# Fitting a minibinder to a bacterial four-helix bundle protein

The site on this bacterial four-helix bundle protein posed a problem of mixed chemistry. Leucine, methionine and tyrosine side chains lay among lysines and arginines, with loops and both chain ends nearby. A binder had to cover nonpolar surface without leaving charged or hydrogen-bonding groups cut off from water and unpaired.

Target sequence: METVKSYRDLKVWQRAMDLAVAAYELTRGFPRDEQFGLTSQIRRATVSTAANIAEGYGRSTKGAYLSFLRIAQGSLKEVETHLILATRVSVCTETATKPLLEETDELGRMLRALIVRLEQHVDR

Starting minibinder, 70 residues: SEAAEKFRKRAGYNMEIIQVLVKFEGVKVLNEAEQLFDDEPEDMQEFLRQFIRMLKRQAAENGEDVDDDD

Folding the sequences together gives this model.
């Protein structure tokens, strides 16, 4: 029986953290001249996704939580964009980015489902 | 099996959504929570009804006010 007592118990947060870990592993193989480019941008965006989920969960109102979830969605779109770009500029292979893009897509569906349900049936 | 794994994953997400709603709206949201999942397949709806019923029982044990549909 799973209970959520902390943001650390949220599956959406756990998966965002797993995505960040995978992004750190992927970008470890990037050329050194990307250290302050795509490497930094991808890592920042994946960390931001997880951080905003956690921050929103710590707020006292659903409206505040929704705002942070929407920021997390934006960060996740940045991750997607940067991963696609990394392939197109040959910083890494499509084979290397494919599993991260799949996870990014699934996490996006999780975030959207959470936001939609919170918006639909919650009194202020 | 792959179908069973997909069910468990989706069930986990839906259970989490319900628990988040309880956090922000209180246990009384459980009286309306089943309707949020009317778009899910019947096996998922049945699973979530059981989960919601369990949460209502837990809330009642804690002295919290929820509808009992037992």

All structures and outcomes here came from computation, and none was measured in an experiment. Each variant was made from the best design so far, and its changes, always to binder residues, were carried forward only if predicted binding improved.

## 1. K23→E

With K23→E, computed binding went down. In binder helix 1, K23 had rested against target Y57 and hydrogen-bonded to its backbone. Glutamate still touched and hydrogen-bonded to Y57, but binder Q19, V20 and F24 lost contact with target V4, L118 and S60, respectively. The shorter, oppositely charged side chain may have shifted how the helix sat.

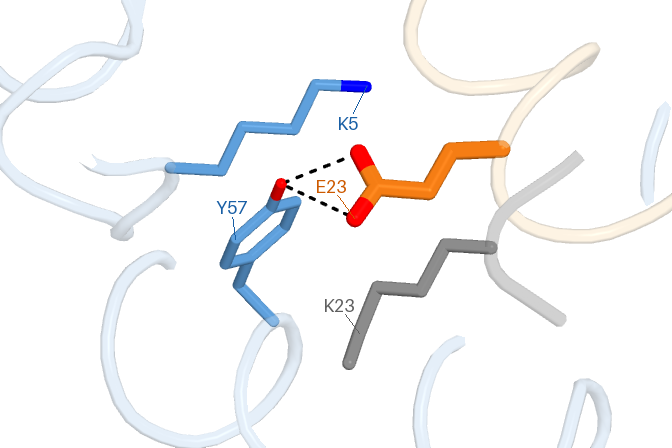
K23→E near target K5 and Y57, with the old side chain in gray, the new one in orange and target residues in blue. Each close-up shows one of several predicted models, with close polar atoms joined by dashes; the description keeps to bonds found in a majority of the models.

## 2. Y13→L

Y13→L raised predicted affinity and was carried forward. The helix 1 tyrosine had hydrogen-bonded to target R15 and E106 while lying against M110. Leucine kept only the M110 contact. A compact nonpolar group probably suited the methionine, and the hydrogen bonds may have been worth little in competition with water.

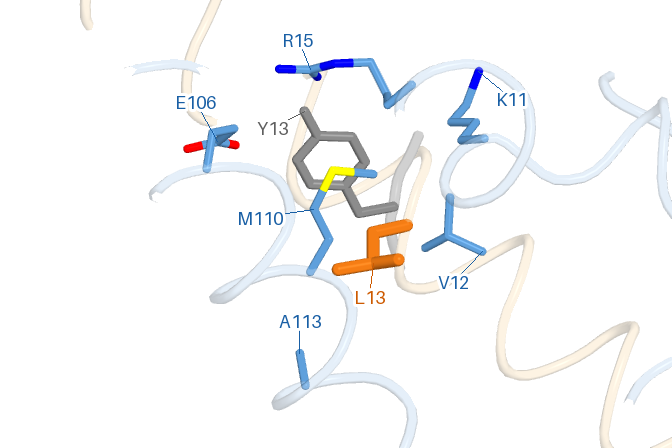
Y13→L among target R15, E106 and M110.

## 3. L21→I + M54→I

L21→I + M54→I left computed binding about the same. Binder position 21, in helix 1, traded contact with target L118 for R117, while position 54, in helix 3, stayed against target M1. Both changes preserved nonpolar character, which may be why the pair was tolerated.

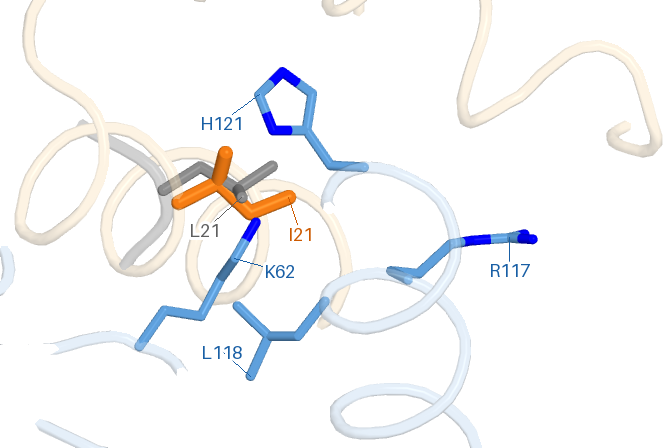
L21→I beside target K62, R117, L118 and H121.

## 4. K23→M + D39→Q

The K23→M + D39→Q variant was predicted to bind far more weakly. It could not be placed reliably on the target, so its contacts were unknown. Methionine could not donate lysine's hydrogen bond to the target Y57 backbone, and glutamine lacked the charge that had paired binder loop residue D39 with target R117. Either loss could have contributed.

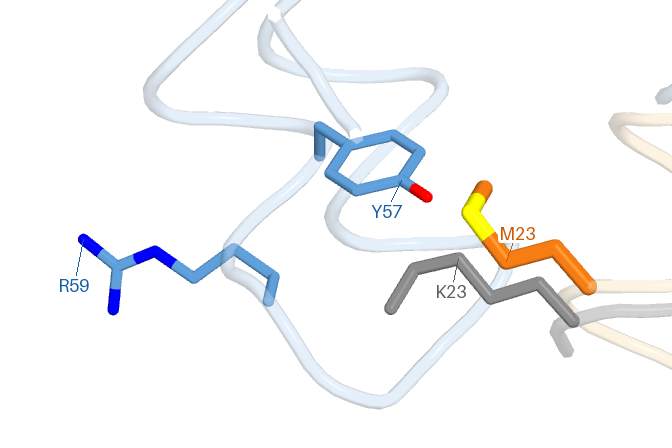
K23→M near target Y57 and R59.

## 5. K28→R

Predicted affinity held steady with K28→R. Neither side chain at this helix 2 position made a lasting contact with the target, so exchanging one positive group for another presumably left the interface undisturbed.

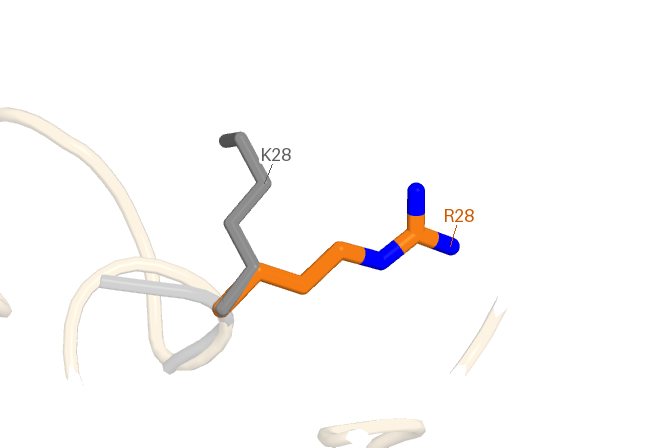
K28→R, with no target residue near enough to be drawn.

## 6. F37→G

F37→G lowered computed binding. The helix 2 phenylalanine had lain against target R117, a contact glycine could not replace, and binder L13 also lost touch with target M110. Aromatic rings offer arginine a broad surface to rest on. Losing that surface, perhaps along with some helix stability, was a plausible cause.

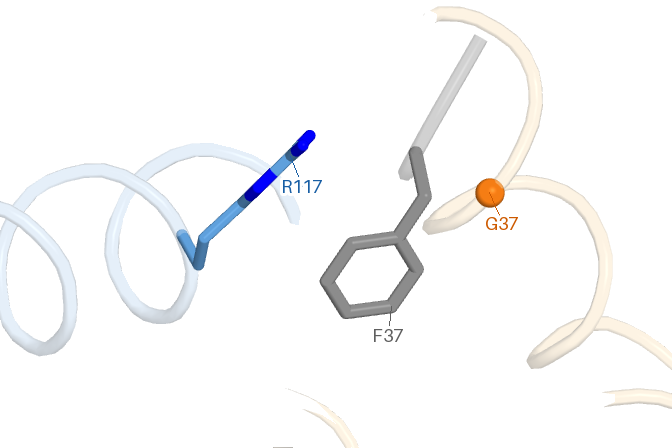
F37→G beside target R117.

## 7. E16→V + I17→W + F37→E

With E16→V + I17→W + F37→E, predicted affinity fell sharply, and no dependable bound arrangement emerged. Binder E16 had touched target L10 and K11 and hydrogen-bonded to the backbone of K11 and V12. Binder I17 had met target L114 and R117, and binder F37 also lay on that arginine. Valine could not make those hydrogen bonds, tryptophan may have been too bulky, and glutamate removed the ring at 37. Their separate effects remained unresolved.

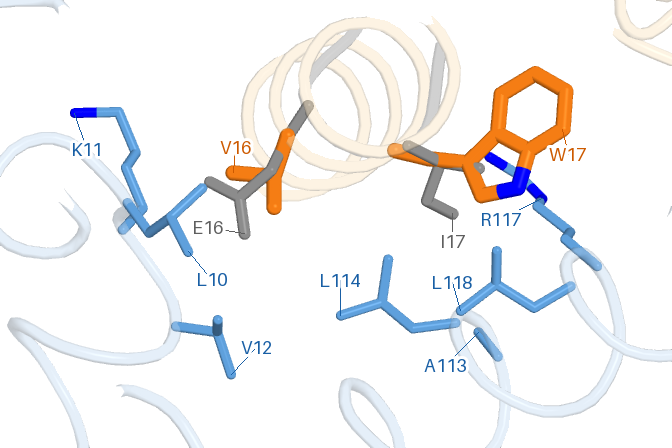
E16→V and I17→W near target L10, K11, V12, L114 and R117.

## 8. E40→G

Computed binding was essentially unchanged by E40→G. The binder loop gave up a salt bridge to target R117, and binder V20 lost contact with target L118. The bridge appeared dispensable, possibly because neighbouring binder D39 still offered the arginine a negative charge.

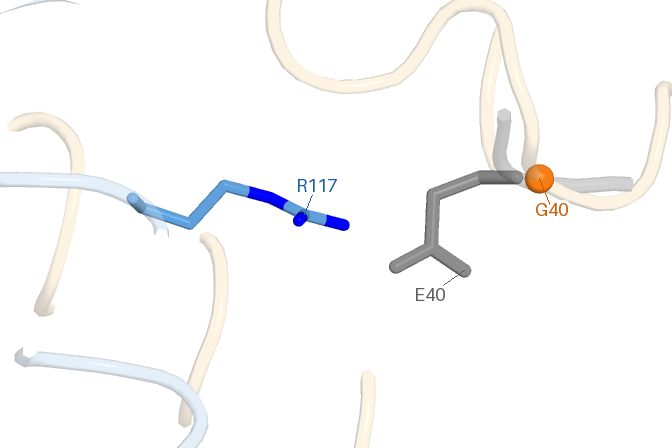
E40→G next to target R117.

## 9. L55→M

The L55→M variant was predicted to bind about as tightly as the best design so far. Leucine in helix 3 had only grazed target M1, and methionine found no regular partner, so there was apparently little to lose.

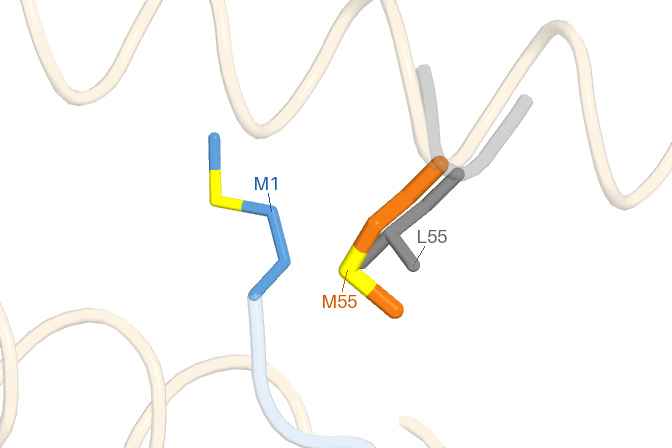
L55→M near target M1.

## 10. R10→E + K23→Q

Predicted affinity fell with R10→E + K23→Q. In helix 1, R10 had sat near the like charge of target R117, whereas glutamate formed a salt bridge with target R109. Glutamine at 23 stayed against target Y57 but lost the backbone hydrogen bond, and binder Q19 lost contact with target T3. These losses may have outweighed the better charge pairing, although neither change was tried alone.

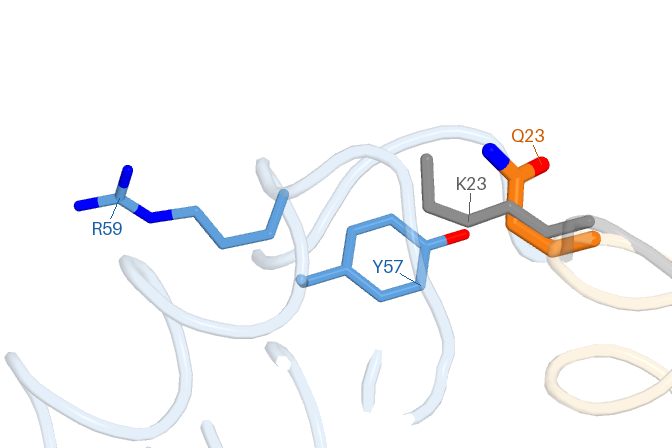
K23→Q beside target Y57 and R59.

## 11. V29→A + A60→I

Computed binding went up with V29→A + A60→I, and both changes joined L13 in the best design so far. Alanine in helix 2 gave up valine's contact with target H121, while position 60 in helix 3 had no consistent target partner before or after. The contacts did not explain the gain. An effect on the binder's own fold was possible, since alanine favors helices more than valine does.

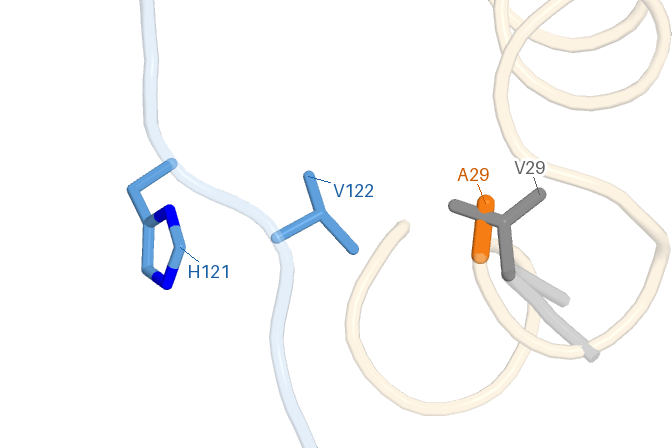
V29→A near target H121 and V122.

## 12. K23→V + F47→L

K23→V + F47→L sent computed binding far down. Lysine had lain against target Y57, though without the hydrogen bond in this background, and the short, branched valine scarcely reached it. Neither residue at 47, in helix 3, engaged the target steadily. Lost reach at 23 was the visible explanation, but a disturbance within the binder could not be excluded.

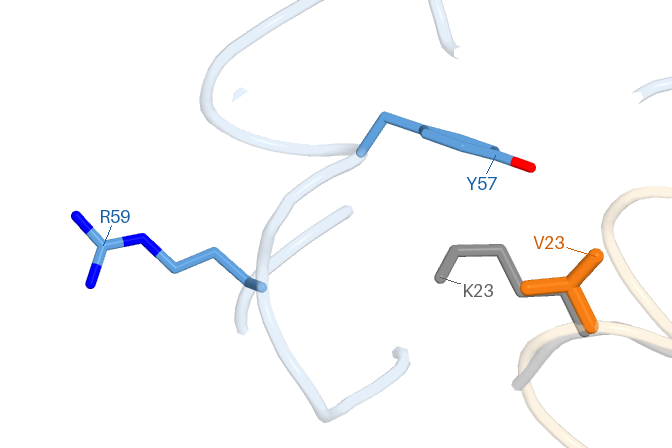
K23→V next to target Y57 and R59.

## 13. F24→H

With F24→H, the binder was predicted to bind much more weakly, and its placement became uncertain. The helix 1 phenylalanine had nestled among target S60, T61, K62 and Y65, where a loop meets a helix. Histidine kept a flat ring, but a smaller, more polar one that probably filled this niche poorly.

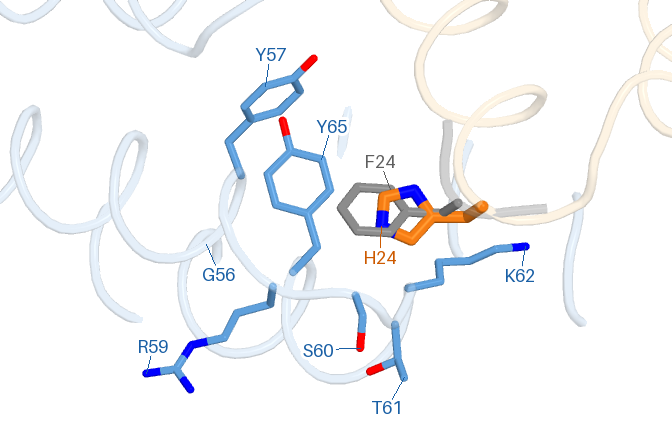
F24→H among target S60, T61, K62 and Y65.

## 14. F24→P + L36→M

Predicted affinity fell steeply with F24→P + L36→M, leaving no trustworthy picture of the new contacts. Proline removed the ring from the niche beside target Y65 and may have distorted helix 1. In helix 2, L36 had touched target Q120 and hydrogen-bonded through its own backbone to target R117. Methionine could in principle keep that bond, making proline the likelier cause.

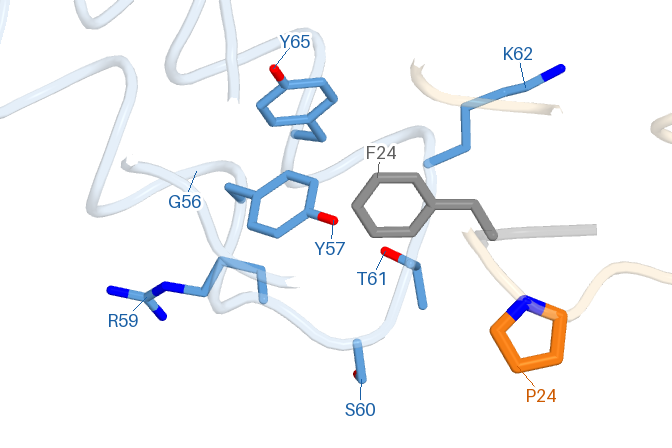
F24→P, laid onto the earlier design's pose, near target S60, T61, K62 and Y65.

## 15. F24→L

F24→L brought a large drop in computed binding. The contacts with target S60, T61, K62 and Y65 gave way to an uncertain binding arrangement. Leucine is nonpolar and favors helices, so those properties alone seemed insufficient. Together with histidine, it suggested that the niche needed a side chain at once large, flat and nonpolar.

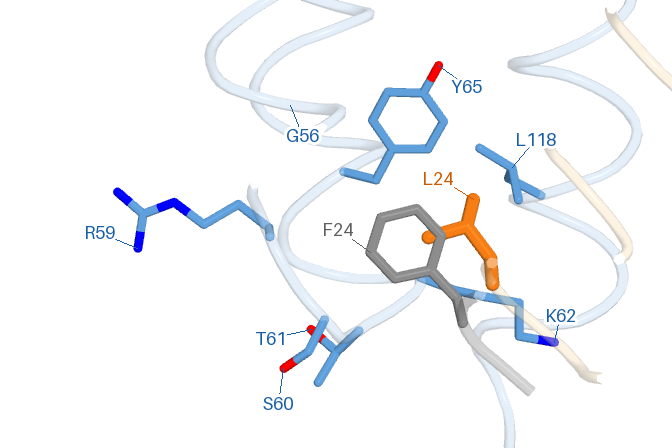
F24→L beside target S60, T61, K62, Y65 and L118.

## 16. K9→H + E16→R

The K9→H + E16→R variant was predicted to bind far more weakly and could not be positioned with confidence. Binder K9 had no persistent target contact by this stage, whereas E16 hydrogen-bonded to the backbone of target K11 and V12. Arginine could not accept such bonds and would bring positive charge near target K11. This pointed to position 16, as variant 7 may have, though neither isolated it.

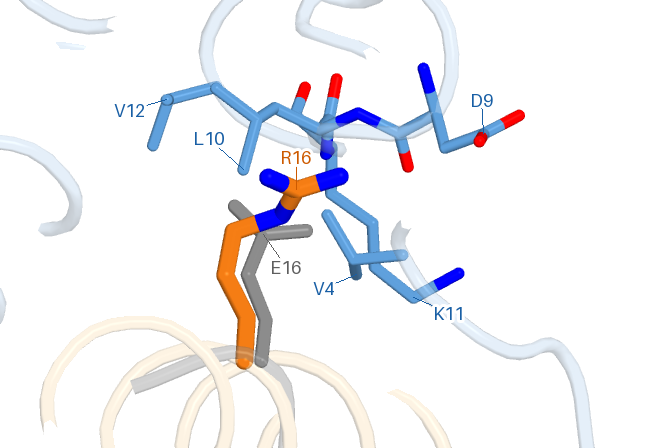
E16→R, laid onto the earlier design's pose, near target D9, L10, K11 and V12.

## 17. R10→Q + G12→D + A29→G

R10→Q + G12→D + A29→G left predicted affinity about level. Glutamine removed a like charge near target R117 and hydrogen-bonded to R109. Aspartate settled against target K11, which glycine had only brushed. The backbone at binder 29 gained a hydrogen bond to target H121, and binder I17 reached target A113. The added contacts brought no net benefit, perhaps because shedding water and placing glycine in helix 2 carried costs.

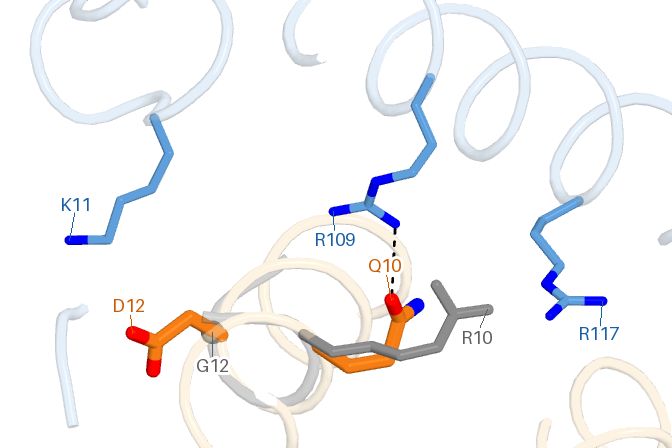
R10→Q and G12→D near target K11, R109 and R117.

## 18. L21→Y + E32→D + F47→W

The L21→Y + E32→D + F47→W variant was predicted to bind more tightly, and its changes were kept. Where leucine had met target L118, tyrosine lay against V122 and hydrogen-bonded to R124. In helix 2, glutamate had hardly reached target R124, but aspartate formed a salt bridge with it and touched V122. Binder W47 made no sustained target contact.

Binder E25 also gained a salt bridge to target R124, and binder Q35 engaged target V122 and the D123 backbone. A fuller grip on the target's C-terminal tail probably explained the gain, but no single change could be credited.

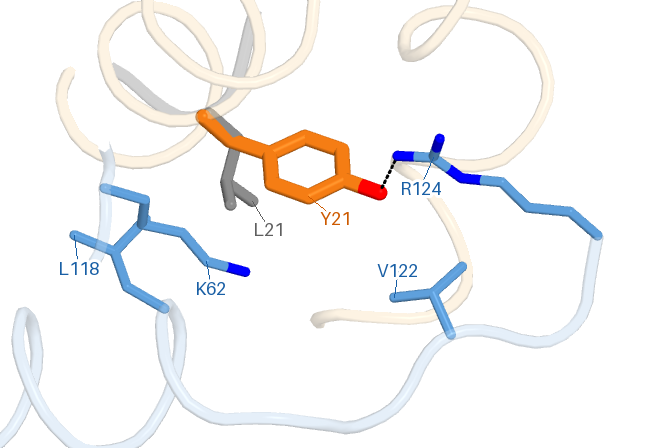
L21→Y among target K62, L118, V122 and R124.

## What this target wants from a binder

Variant 18 was the best overall, carrying Y13→L + L21→Y + V29→A + E32→D + F47→W + A60→I. Its predicted binding was far stronger than the starting design's, and its interface was modelled with confidence.

Final sequence: SEAAEKFRKRAGLNMEIIQVYVKFEGVKALNDAEQLFDDEPEDMQEWLRQFIRMLKRQAIENGEDVDDDD

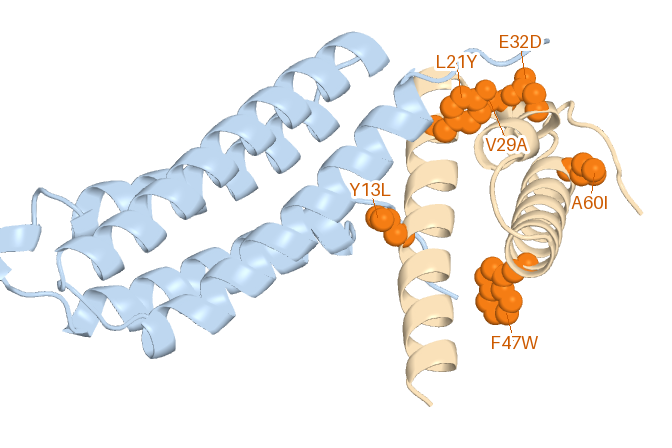
The whole final complex, with the target pale blue, the binder pale orange and side chains that differ from the start as orange spheres.

The predictions favored an interface built on binder helix 1. The clearest preferences were phenylalanine at 24, in the niche beside target Y65, and leucine over tyrosine at 13, against target M110. Long, positive lysine suited position 23 beside target Y57. Glutamate at 16 appeared valuable as an acceptor for the target K11 and V12 backbone, though it was only changed in combinations. Binder I17 and V20 covered target L114 and L118, while binder Q19 hydrogen-bonded to the target's N-terminal backbone.

Around this core, the predictions favored a ring at binder 37 against target R117, with an acidic loop nearby, although binder E40 was dispensable. They also favored tyrosine at 21 and aspartate at 32, introduced together with W47, engaging target V122 and R124. They argued against smaller or more polar residues at 24, replacing the lysine at 23 or the glutamate at 16, and stripping the side chain from 37. Extra polar contacts alone did not reliably raise predicted affinity.